Design review of a minibinder against adenosylcobinamide kinase

The surface covered by the binder consists mostly of loops, bordered by strand residues and a small part of a helix. It belongs to adenosylcobinamide kinase from Bacilli, an enzyme of vitamin B12 biosynthesis. All structures here are modelled, and every effect on binding is an estimate that no experiment has tested.

Target sequence: MQVIIGGAYNGKRKFVKEKLLNNSSTNIHFFEGEIPTSNMFSKEEIIVIGNFEKIILQNVHLEEEFIAEEVFHLIKKLNQQAQVICICTDIGRGVVPLLKEERKLRDTCGRLYQKLFSESESVIRVWYGIPQILKGEVL

Starting binder, 63 residues: HYSEEEIERMVLMFLEMLDSFFNYMYYNGEFDELEKYYSEEEIDDMLEMLVRALIEEFRRALQ

This is the structural model for those sequences.
């Protein structure tokens, strides 16, 4: 499993498409704000999951660790069927949100990202199109 | 006056500051108007161009 992390508008999706996947392959499936639960994927397929904020916000009434564990479990299960790439938005760098719901979102994302980083073979930070390897090797 | 290693460290610190600033703007809705007129990819490209230009000027000022 691989993780691509960076702030909003840092070019994460462009990096995945152009540099990591070479703008090619019919075996690549992009999902935004949802995790597919179908058993139709094979080990040759690449599943790109982005917008974890949306997934978390749909369950914001639940406890933060519970949300993070459930989302992480779904990602692990999917990664057993196919090759998973997670596009993670780094939330709230340098500023603590004033609204309780925004703080909960930041907290839940942080918990989830820690689990994803621990499970992943590769973690790449993207800064305005510039990659930085945080863990492992580039694909 | 600065060594190349010192300059690179300062450039990375400056980049961290810019990243924090733009993320703050994003979560406070400061990009909402741009999002009405430009795609995500267009905004990505505009920020990449801006940040690269700022880094180049900052690096030049240190030399």
């Amino acid at each position: 499993m691989q993780v691509i992390i960076g702030g909003a508008y840092n070019g994460k999706r462009k990096f995945v498409k152009e540099k990591l996947l070479n703008n090619s392959s019919t075996n690549i499936h992009f999902f935004e704000g949802e995790i597919p639960t179908s058993n139709m994927f094979s080990k040759e397929e690449i599943i790109v999951i982005g917008n974890f904020e949306k997934i978390i916000l749909q369950n914001v009434h639940l406890e933060e660790e519970f949300i993070a564990e459930e989302v992480f479990h779904l990602i692990k299960k999917l990664n057993q069927q196919a090759q998973v790439i997670c596009i993670c938005t780094d939330i709230g760098r340098g500023v603590v949100p004033l609204l309780k719901e925004e703080r909960k979102l930041r907290d839940t994302c942080g918990r989830l990202y820690q689990k994803l980083f621990s499970e992943s073979e590769s973690v790449i930070r993207v800064w305005y199109g510039i990659p930085q390897i945080l863990k492992g090797e580039v694909l | 006056h600065y060594s190349e290693e010192e300059i690179e460290r300062m450039v990375l610190m400056f980049l961290e500051m810019l990243d924090s600033f733009f993320n703050y703007m994003y979560y406070n809705g400061e990009f909402d108007e741009l999002e009405k007129y430009y795609s995500e990819e267009e905004i990505d490209d505009m920020l990449e161009m801006l940040v690269r230009a700022l880094i180049e000027e900052f690096r030049r000022a240190l030399q």

The starting binder cannot be placed on the target with confidence. Every swap is made in the binder, and each mutant is built on the running best and compared with it. Swaps carry forward only where stated.

1. Glutamine in place of Asn23, in helix 1, gives a better predicted binder, which becomes the running best. The binder now has a defined position, with Gln23 resting against target Gly7 and hydrogen bonding to the backbone of target Ala8. The extra methylene probably lets the amide reach that loop.

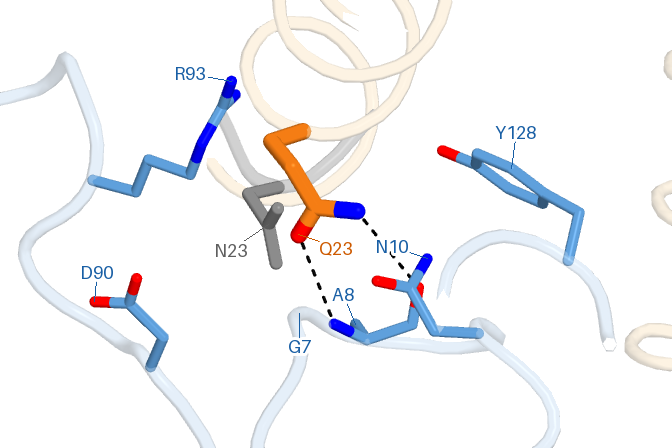
Glutamine (orange) in place of Asn23 (gray), with target residues including Gly7, Ala8 and Arg93 in blue. Throughout, dashed lines are the polar contacts of just the one model drawn; only those that persist from model to model count as bonds in the text.

2. With proline in place of Asp19 (helix 1) and tryptophan in place of Phe31 (helix 2), the modelled interaction gets far weaker. No reliable placement remains. Asp19 had hydrogen bonds to target Asn10 and Tyr128 and salt bridges to target Arg93 and Arg125, while Phe31 lay against target Tyr9. Proline removes the charge and may kink the helix, though the bulky tryptophan could also contribute.

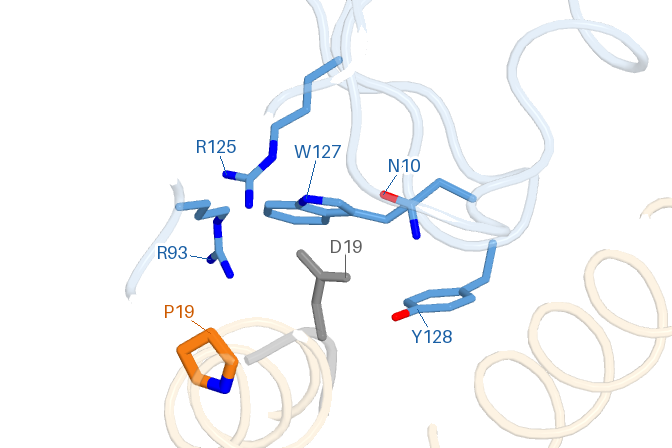
Proline in place of Asp19, laid onto the earlier pose beside target Asn10, Arg93, Arg125 and Tyr128.

3. Tyrosines in place of Leu15 (helix 1), Val51 and Arg52 (both helix 3) make a far poorer predicted binder. Leu15 had met target Trp127, Val51 had met target Tyr128, and Arg52 had grazed target residues 128 to 130. The mutant's position is uncertain, perhaps because three large rings crowd this stretch.

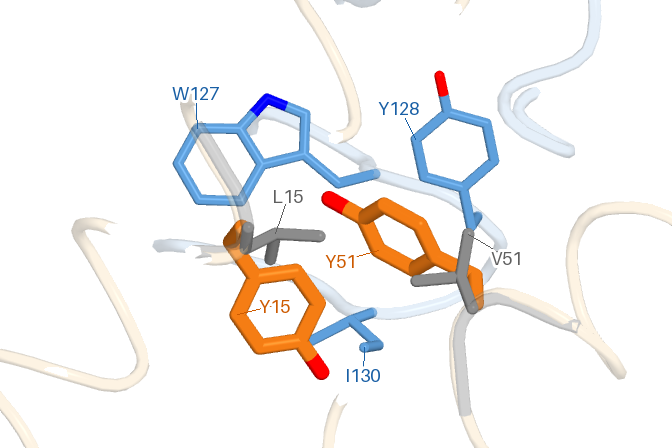
Tyrosines in place of Leu15 and Val51, laid onto the earlier pose beside target Trp127, Tyr128 and Ile130.

4. Glycine in place of His1 (the terminal loop), isoleucine in place of Leu12 (helix 1) and lysine in place of Arg52 make the modelled interaction stronger, and all three carry forward. Lys52 settles against target Ile130, which arginine only brushed, and binder Asp19 gains contact with target Trp127. Position 12 still just grazes that tryptophan, and position 1 has no lasting contact. The slimmer lysine may fit better, but its effect is not isolated.

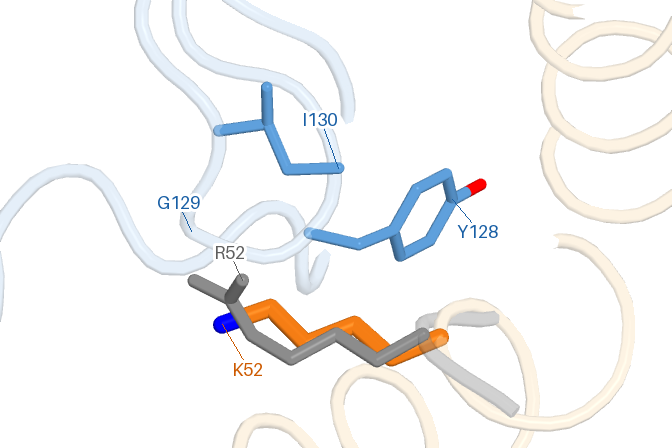
Lysine in place of Arg52, with target Tyr128, Gly129 and Ile130.

5. The mutant with glutamate in place of Tyr26, in helix 1, is a poorer predicted binder. Glu26 still meets target Ala8 and Tyr9, but binder Asp19 loses target Trp127 and binder Tyr27 loses target Ile91. An aromatic ring probably covers this uncharged patch and seats the helix better than a carboxylate does.

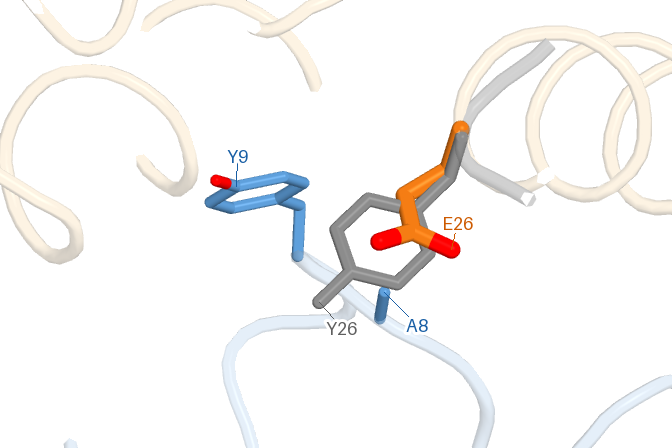
Glutamate in place of Tyr26, with target Ala8 and Tyr9.

6. With leucine in place of Glu30 (helix 2) and threonine in place of Val51, the modelled interaction gets weaker. Position 30 has no steady partner either way, and position 51 stays against target Tyr128. Binder Gln23 gains a hydrogen bond to that tyrosine, while binder Leu47 loses target Tyr9. The lost packing may matter, but neither swap can be singled out.

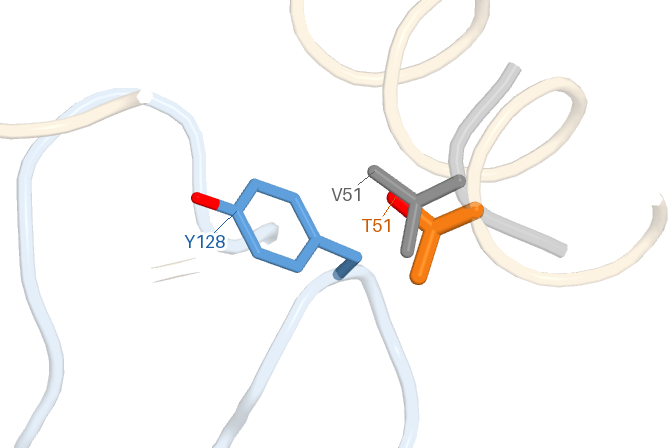
Threonine in place of Val51, beside target Tyr128.

7. Glutamine in place of Glu16 and glutamate in place of Tyr24, both in helix 1, yield a better predicted binder and a new running best. Position 16 gives up salt bridges to target Arg93 and Arg125 but stays on target Trp127. Position 24 loses a glancing contact with target Val95, and binder Gln23 gains a hydrogen bond to target Tyr128. These contacts do not readily explain the gain, though the salt bridges appear dispensable.

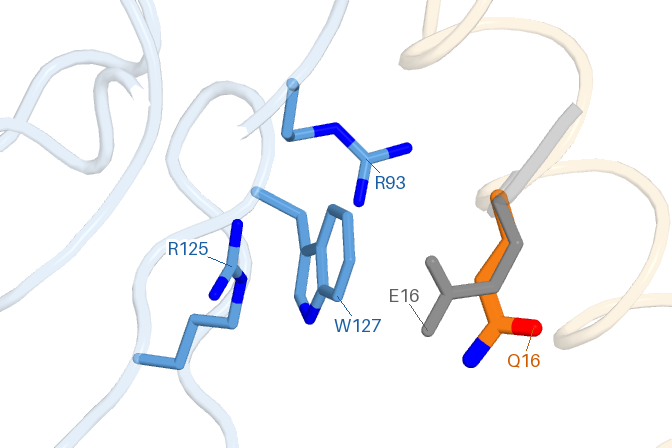
Glutamine in place of Glu16, with target Arg93, Arg125 and Trp127.

8. Serine in place of Gln23 makes the modelled interaction far weaker. Glutamine had packed against target Gly7 and Arg93 and hydrogen bonded to the target's Ala8 backbone and Tyr128, whereas serine only skims Arg93. New contacts from binder Leu15 to target Tyr128 and binder Asp19 to target Arg125 do not compensate. Like the original asparagine, serine seems too short.

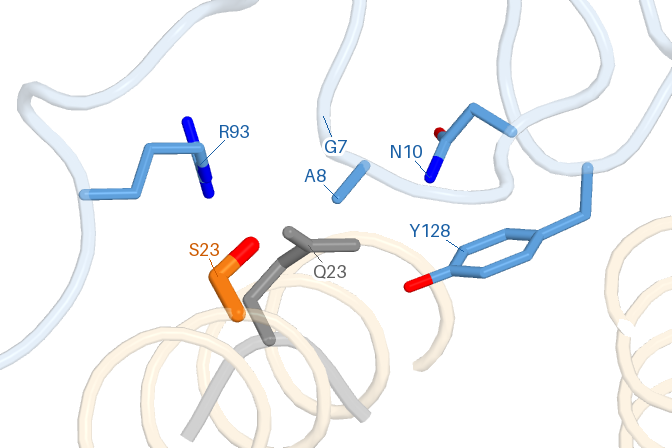
Serine in place of Gln23, with target Gly7, Ala8, Arg93 and Tyr128.

9. Carrying leucine in place of Asp19 and glutamine in place of Phe22 (helix 1), this mutant is a far poorer predicted binder. It has no dependable placement. Leucine cannot reproduce aspartate's polar bonds to target Asn10, Arg93 and Tyr128, and glutamine removes a ring that lay against that tyrosine. Either loss could contribute.

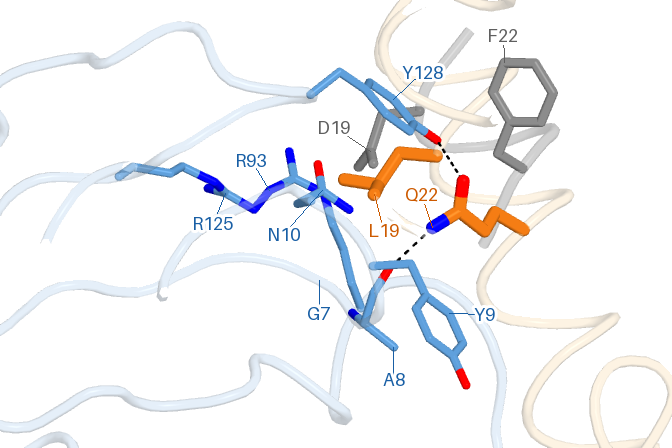
Leucine in place of Asp19 and glutamine in place of Phe22, with target Tyr9, Asn10, Arg93 and Tyr128.

10. Leucine in place of Asp19, glutamate in place of Ser20 (helix 1) and tyrosine in place of Lys52 leave the modelled interaction far weaker. The binder's position is again unresolved. Asp19 and Ser20 had both bonded to target Arg93, and Lys52 had rested on target Ile130. Disrupting the bonds around the arginine is a plausible cause, but the swaps are not separated.

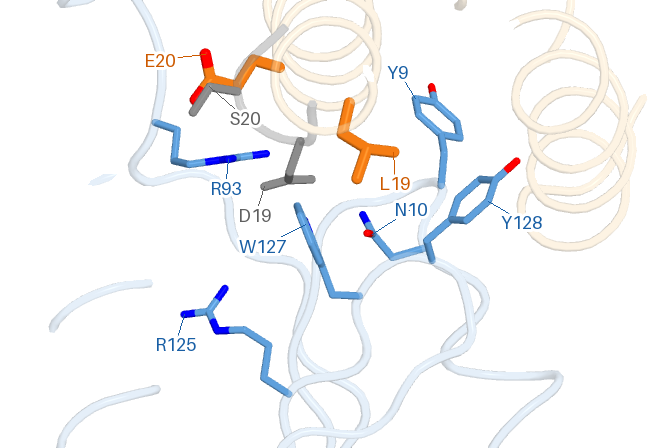
Leucine in place of Asp19 and glutamate in place of Ser20, with target Asn10, Arg93 and Tyr128.

11. Glutamate in place of Tyr26, with phenylalanines in place of Leu47 and Met49 (helix 3), gives a poorer predicted binder. Position 26 keeps its partners, position 47 still meets target Tyr9 and Tyr128, and position 49 stays unengaged. Binder Tyr27 shifts from target Ile91 to Val95, binder Phe31 leaves target Tyr9, and binder Glu40 loses its salt bridge to target Arg13. Glu26 is unfavorable alone, so the phenylalanines' effect is unclear.

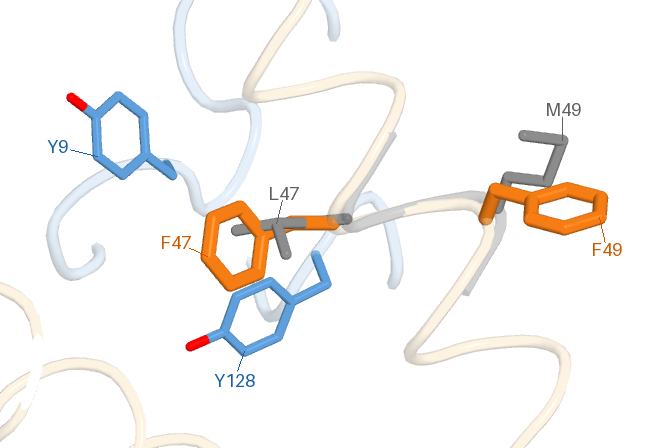
Phenylalanines in place of Leu47 and Met49, with target Tyr9 and Tyr128.

12. With arginine in place of Tyr27 (helix 1) and lysine in place of Arg60 (helix 3), the modelled interaction is about unchanged, and the running best stays. Position 27 trades packing against target Ile91 for light contact with target Arg93, Gly94 and Val95, while position 60 remains without a steady partner. This suggests some tolerance at position 27.

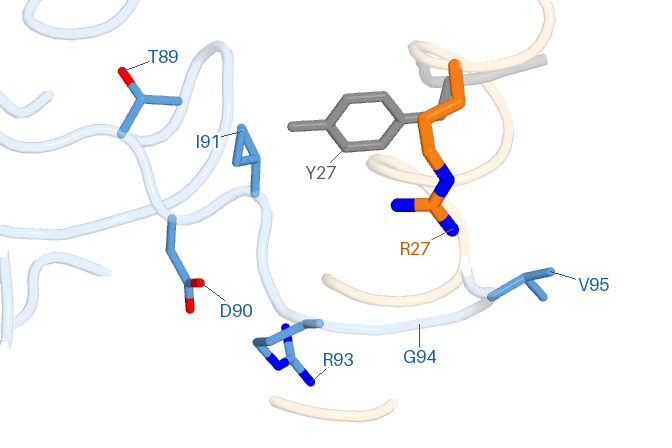
Arginine in place of Tyr27, with target Ile91, Arg93, Gly94 and Val95.

13. Isoleucine in place of Asp19 produces a far poorer predicted binder. This swap alone is enough to leave the binder without a trustworthy position. A hydrocarbon side chain can neither pair with target Arg93 nor hydrogen bond to target Asn10 and Tyr128. A need for the carboxylate would also fit the proline and leucine mutants.

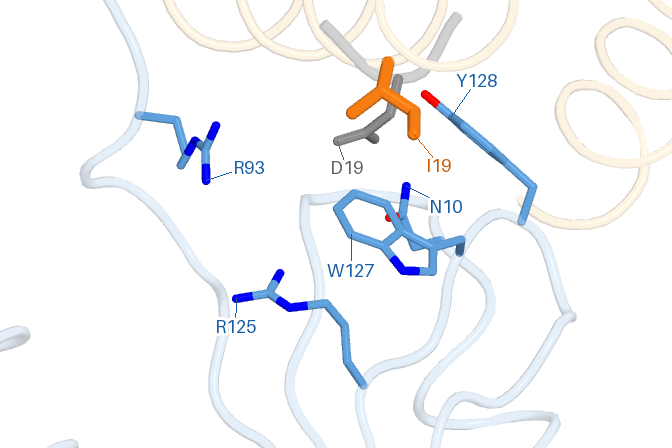
Isoleucine in place of Asp19, with target Asn10, Arg93 and Tyr128.

14. With arginine in place of Asp44, in helix 3, the modelled interaction gets far weaker. Arginine keeps the contacts with target Tyr9 and Gly11 but also presses against target Lys14, and the salt bridge from binder Glu40 to target Arg13 disappears. Repulsion between the arginine and the lysine is the likely cause.

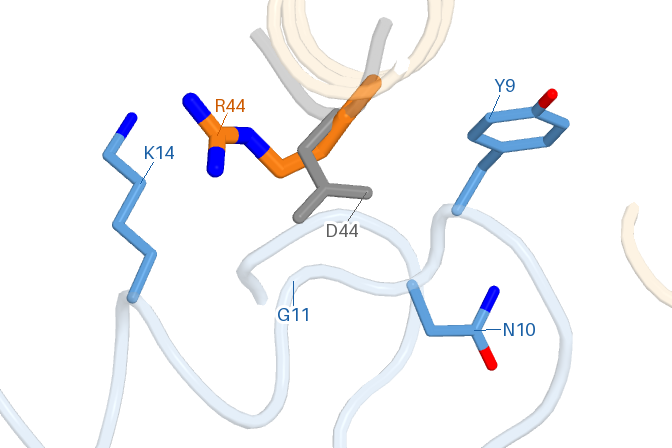
Arginine in place of Asp44, with target Tyr9, Gly11 and Lys14.

15. Glutamates in place of Tyr26 and Tyr27, with alanine in place of Glu56 (helix 3), make a poorer predicted binder. Glu26 stays on target Ala8 and Tyr9, but Glu27 only brushes target Ile91 and Val95, where tyrosine sat against Ile91. Position 56 has no lasting contact either way. Losing the ring at position 26 could be enough to explain the result.

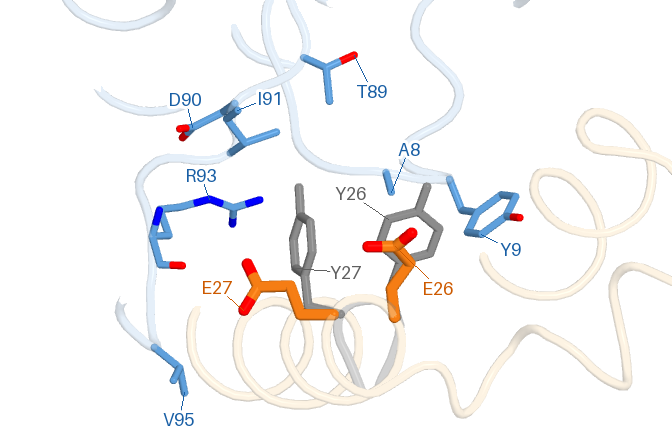
Glutamates in place of Tyr26 and Tyr27, with target Ala8, Tyr9, Ile91 and Val95.

16. With isoleucines in place of Leu18 (helix 1) and Phe31, and glutamate in place of Asp44, the modelled interaction gets stronger, and the mutant becomes the running best. Each position keeps its target partners: Ile18 grazes Tyr128, Ile31 meets Tyr9, and Glu44 meets Tyr9 and Gly11. Binder Ile12, Leu15 and Asp19 gain packing against target Gln132, Ile130 and Arg93, respectively. Meanwhile binder Gln23 loses its hydrogen bond to target Tyr128, binder Glu35 its packing against target Tyr9, and binder Glu40 its salt bridge to target Arg13. Helix 1 may sit more snugly, but no single swap can take the credit.

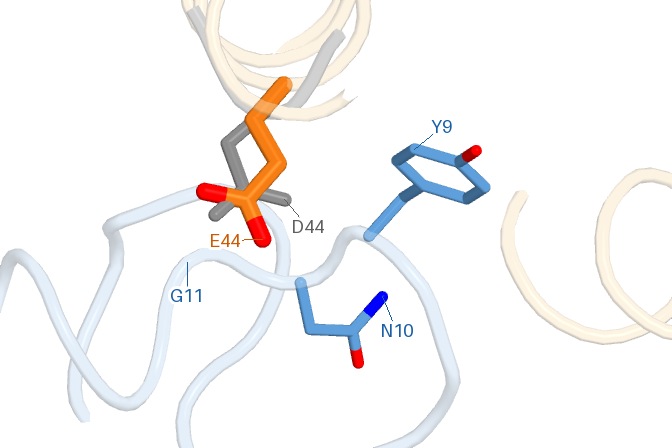
Glutamate in place of Asp44, with target Tyr9, Asn10 and Gly11.

17. Leucine in place of Phe14 and isoleucine in place of Phe21 (both helix 1), with serine in place of Val51, give a comparable predicted binder that is not carried forward. Binder positions 14 and 21 remain unengaged, and Ser51 keeps valine's contact with target Tyr128. Binder Ile18 now packs against that tyrosine, while binder Ser20 loses its hydrogen bond to target Arg93 and binder Lys52 loses target Gly129. The gains and losses may cancel.

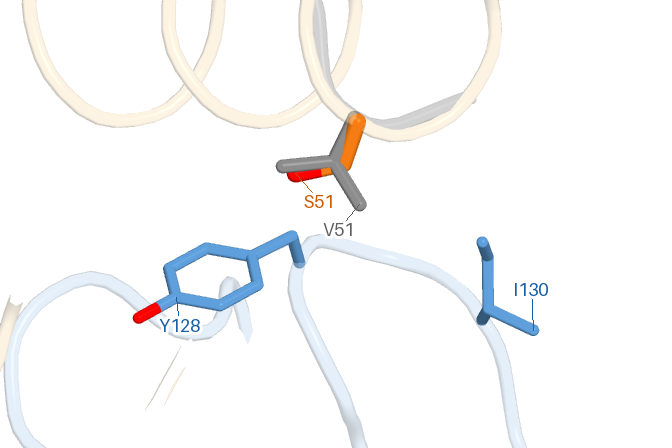
Serine in place of Val51, with target Tyr128 and Ile130.

18. Leucine in place of Phe22 makes the modelled interaction weaker. Phenylalanine spans target Tyr9 and Tyr128, whereas leucine reaches only Tyr128, and binder Asp19 also stops packing against target Arg93. Hydrophobicity alone seems insufficient, and the ring's reach probably matters.

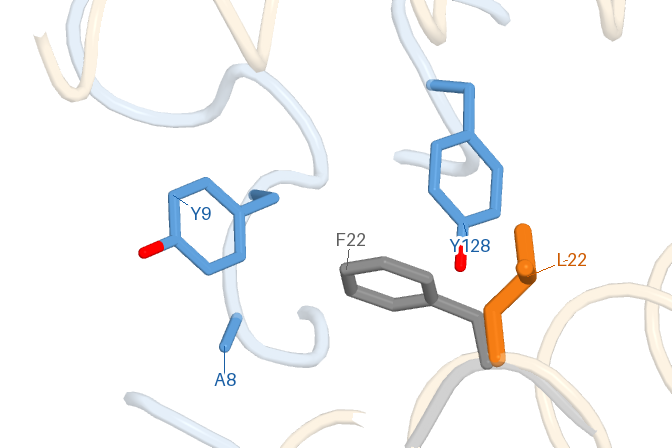
Leucine in place of Phe22, with target Ala8, Tyr9 and Tyr128.

The overall best is mutant 16, a far better predicted binder than the start, with a confidently modelled interface. It carries Gly1, Ile12, Gln16, Ile18, Gln23, Glu24, Ile31, Glu44 and Lys52.

Final binder: GYSEEEIERMVIMFLQMIDSFFQEMYYNGEIDELEKYYSEEEIEDMLEMLVKALIEEFRRALQ

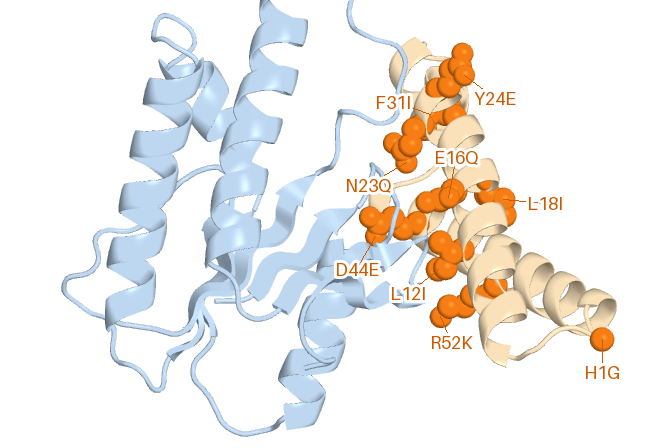
The whole final complex, with the target pale blue, the binder pale orange and side chains that differ from the start as orange spheres.

The predictions favor a polar center on helix 1 with aromatic packing beside it. Binder position 19 calls for aspartate, which engages target Asn10, Arg93 and Tyr128, and position 23 for glutamine, which reaches the backbone of target Ala8. Rings are favored at position 22, bridging target Tyr9 and Tyr128, and at position 26, covering target Ala8 and Tyr9. Single swaps support all four preferences.

Around that center the evidence is less direct. Binder Ile12, Leu15, Lys52 and Ile55 cover the target's strand residues Trp127, Ile130 and Gln132, while binder Ile31, Ile43 and Leu47 gather around target Tyr9. On helix 3 the models favor an acidic patch, with aspartate or glutamate at position 44 and with binder Asp45 and Glu48 pairing with target Lys14.

The predictions argue against a nonpolar residue at binder position 19, a short side chain at 23, leucine at 22, glutamate at 26, a positive charge at 44, and tyrosines placed together at 15, 51 and 52.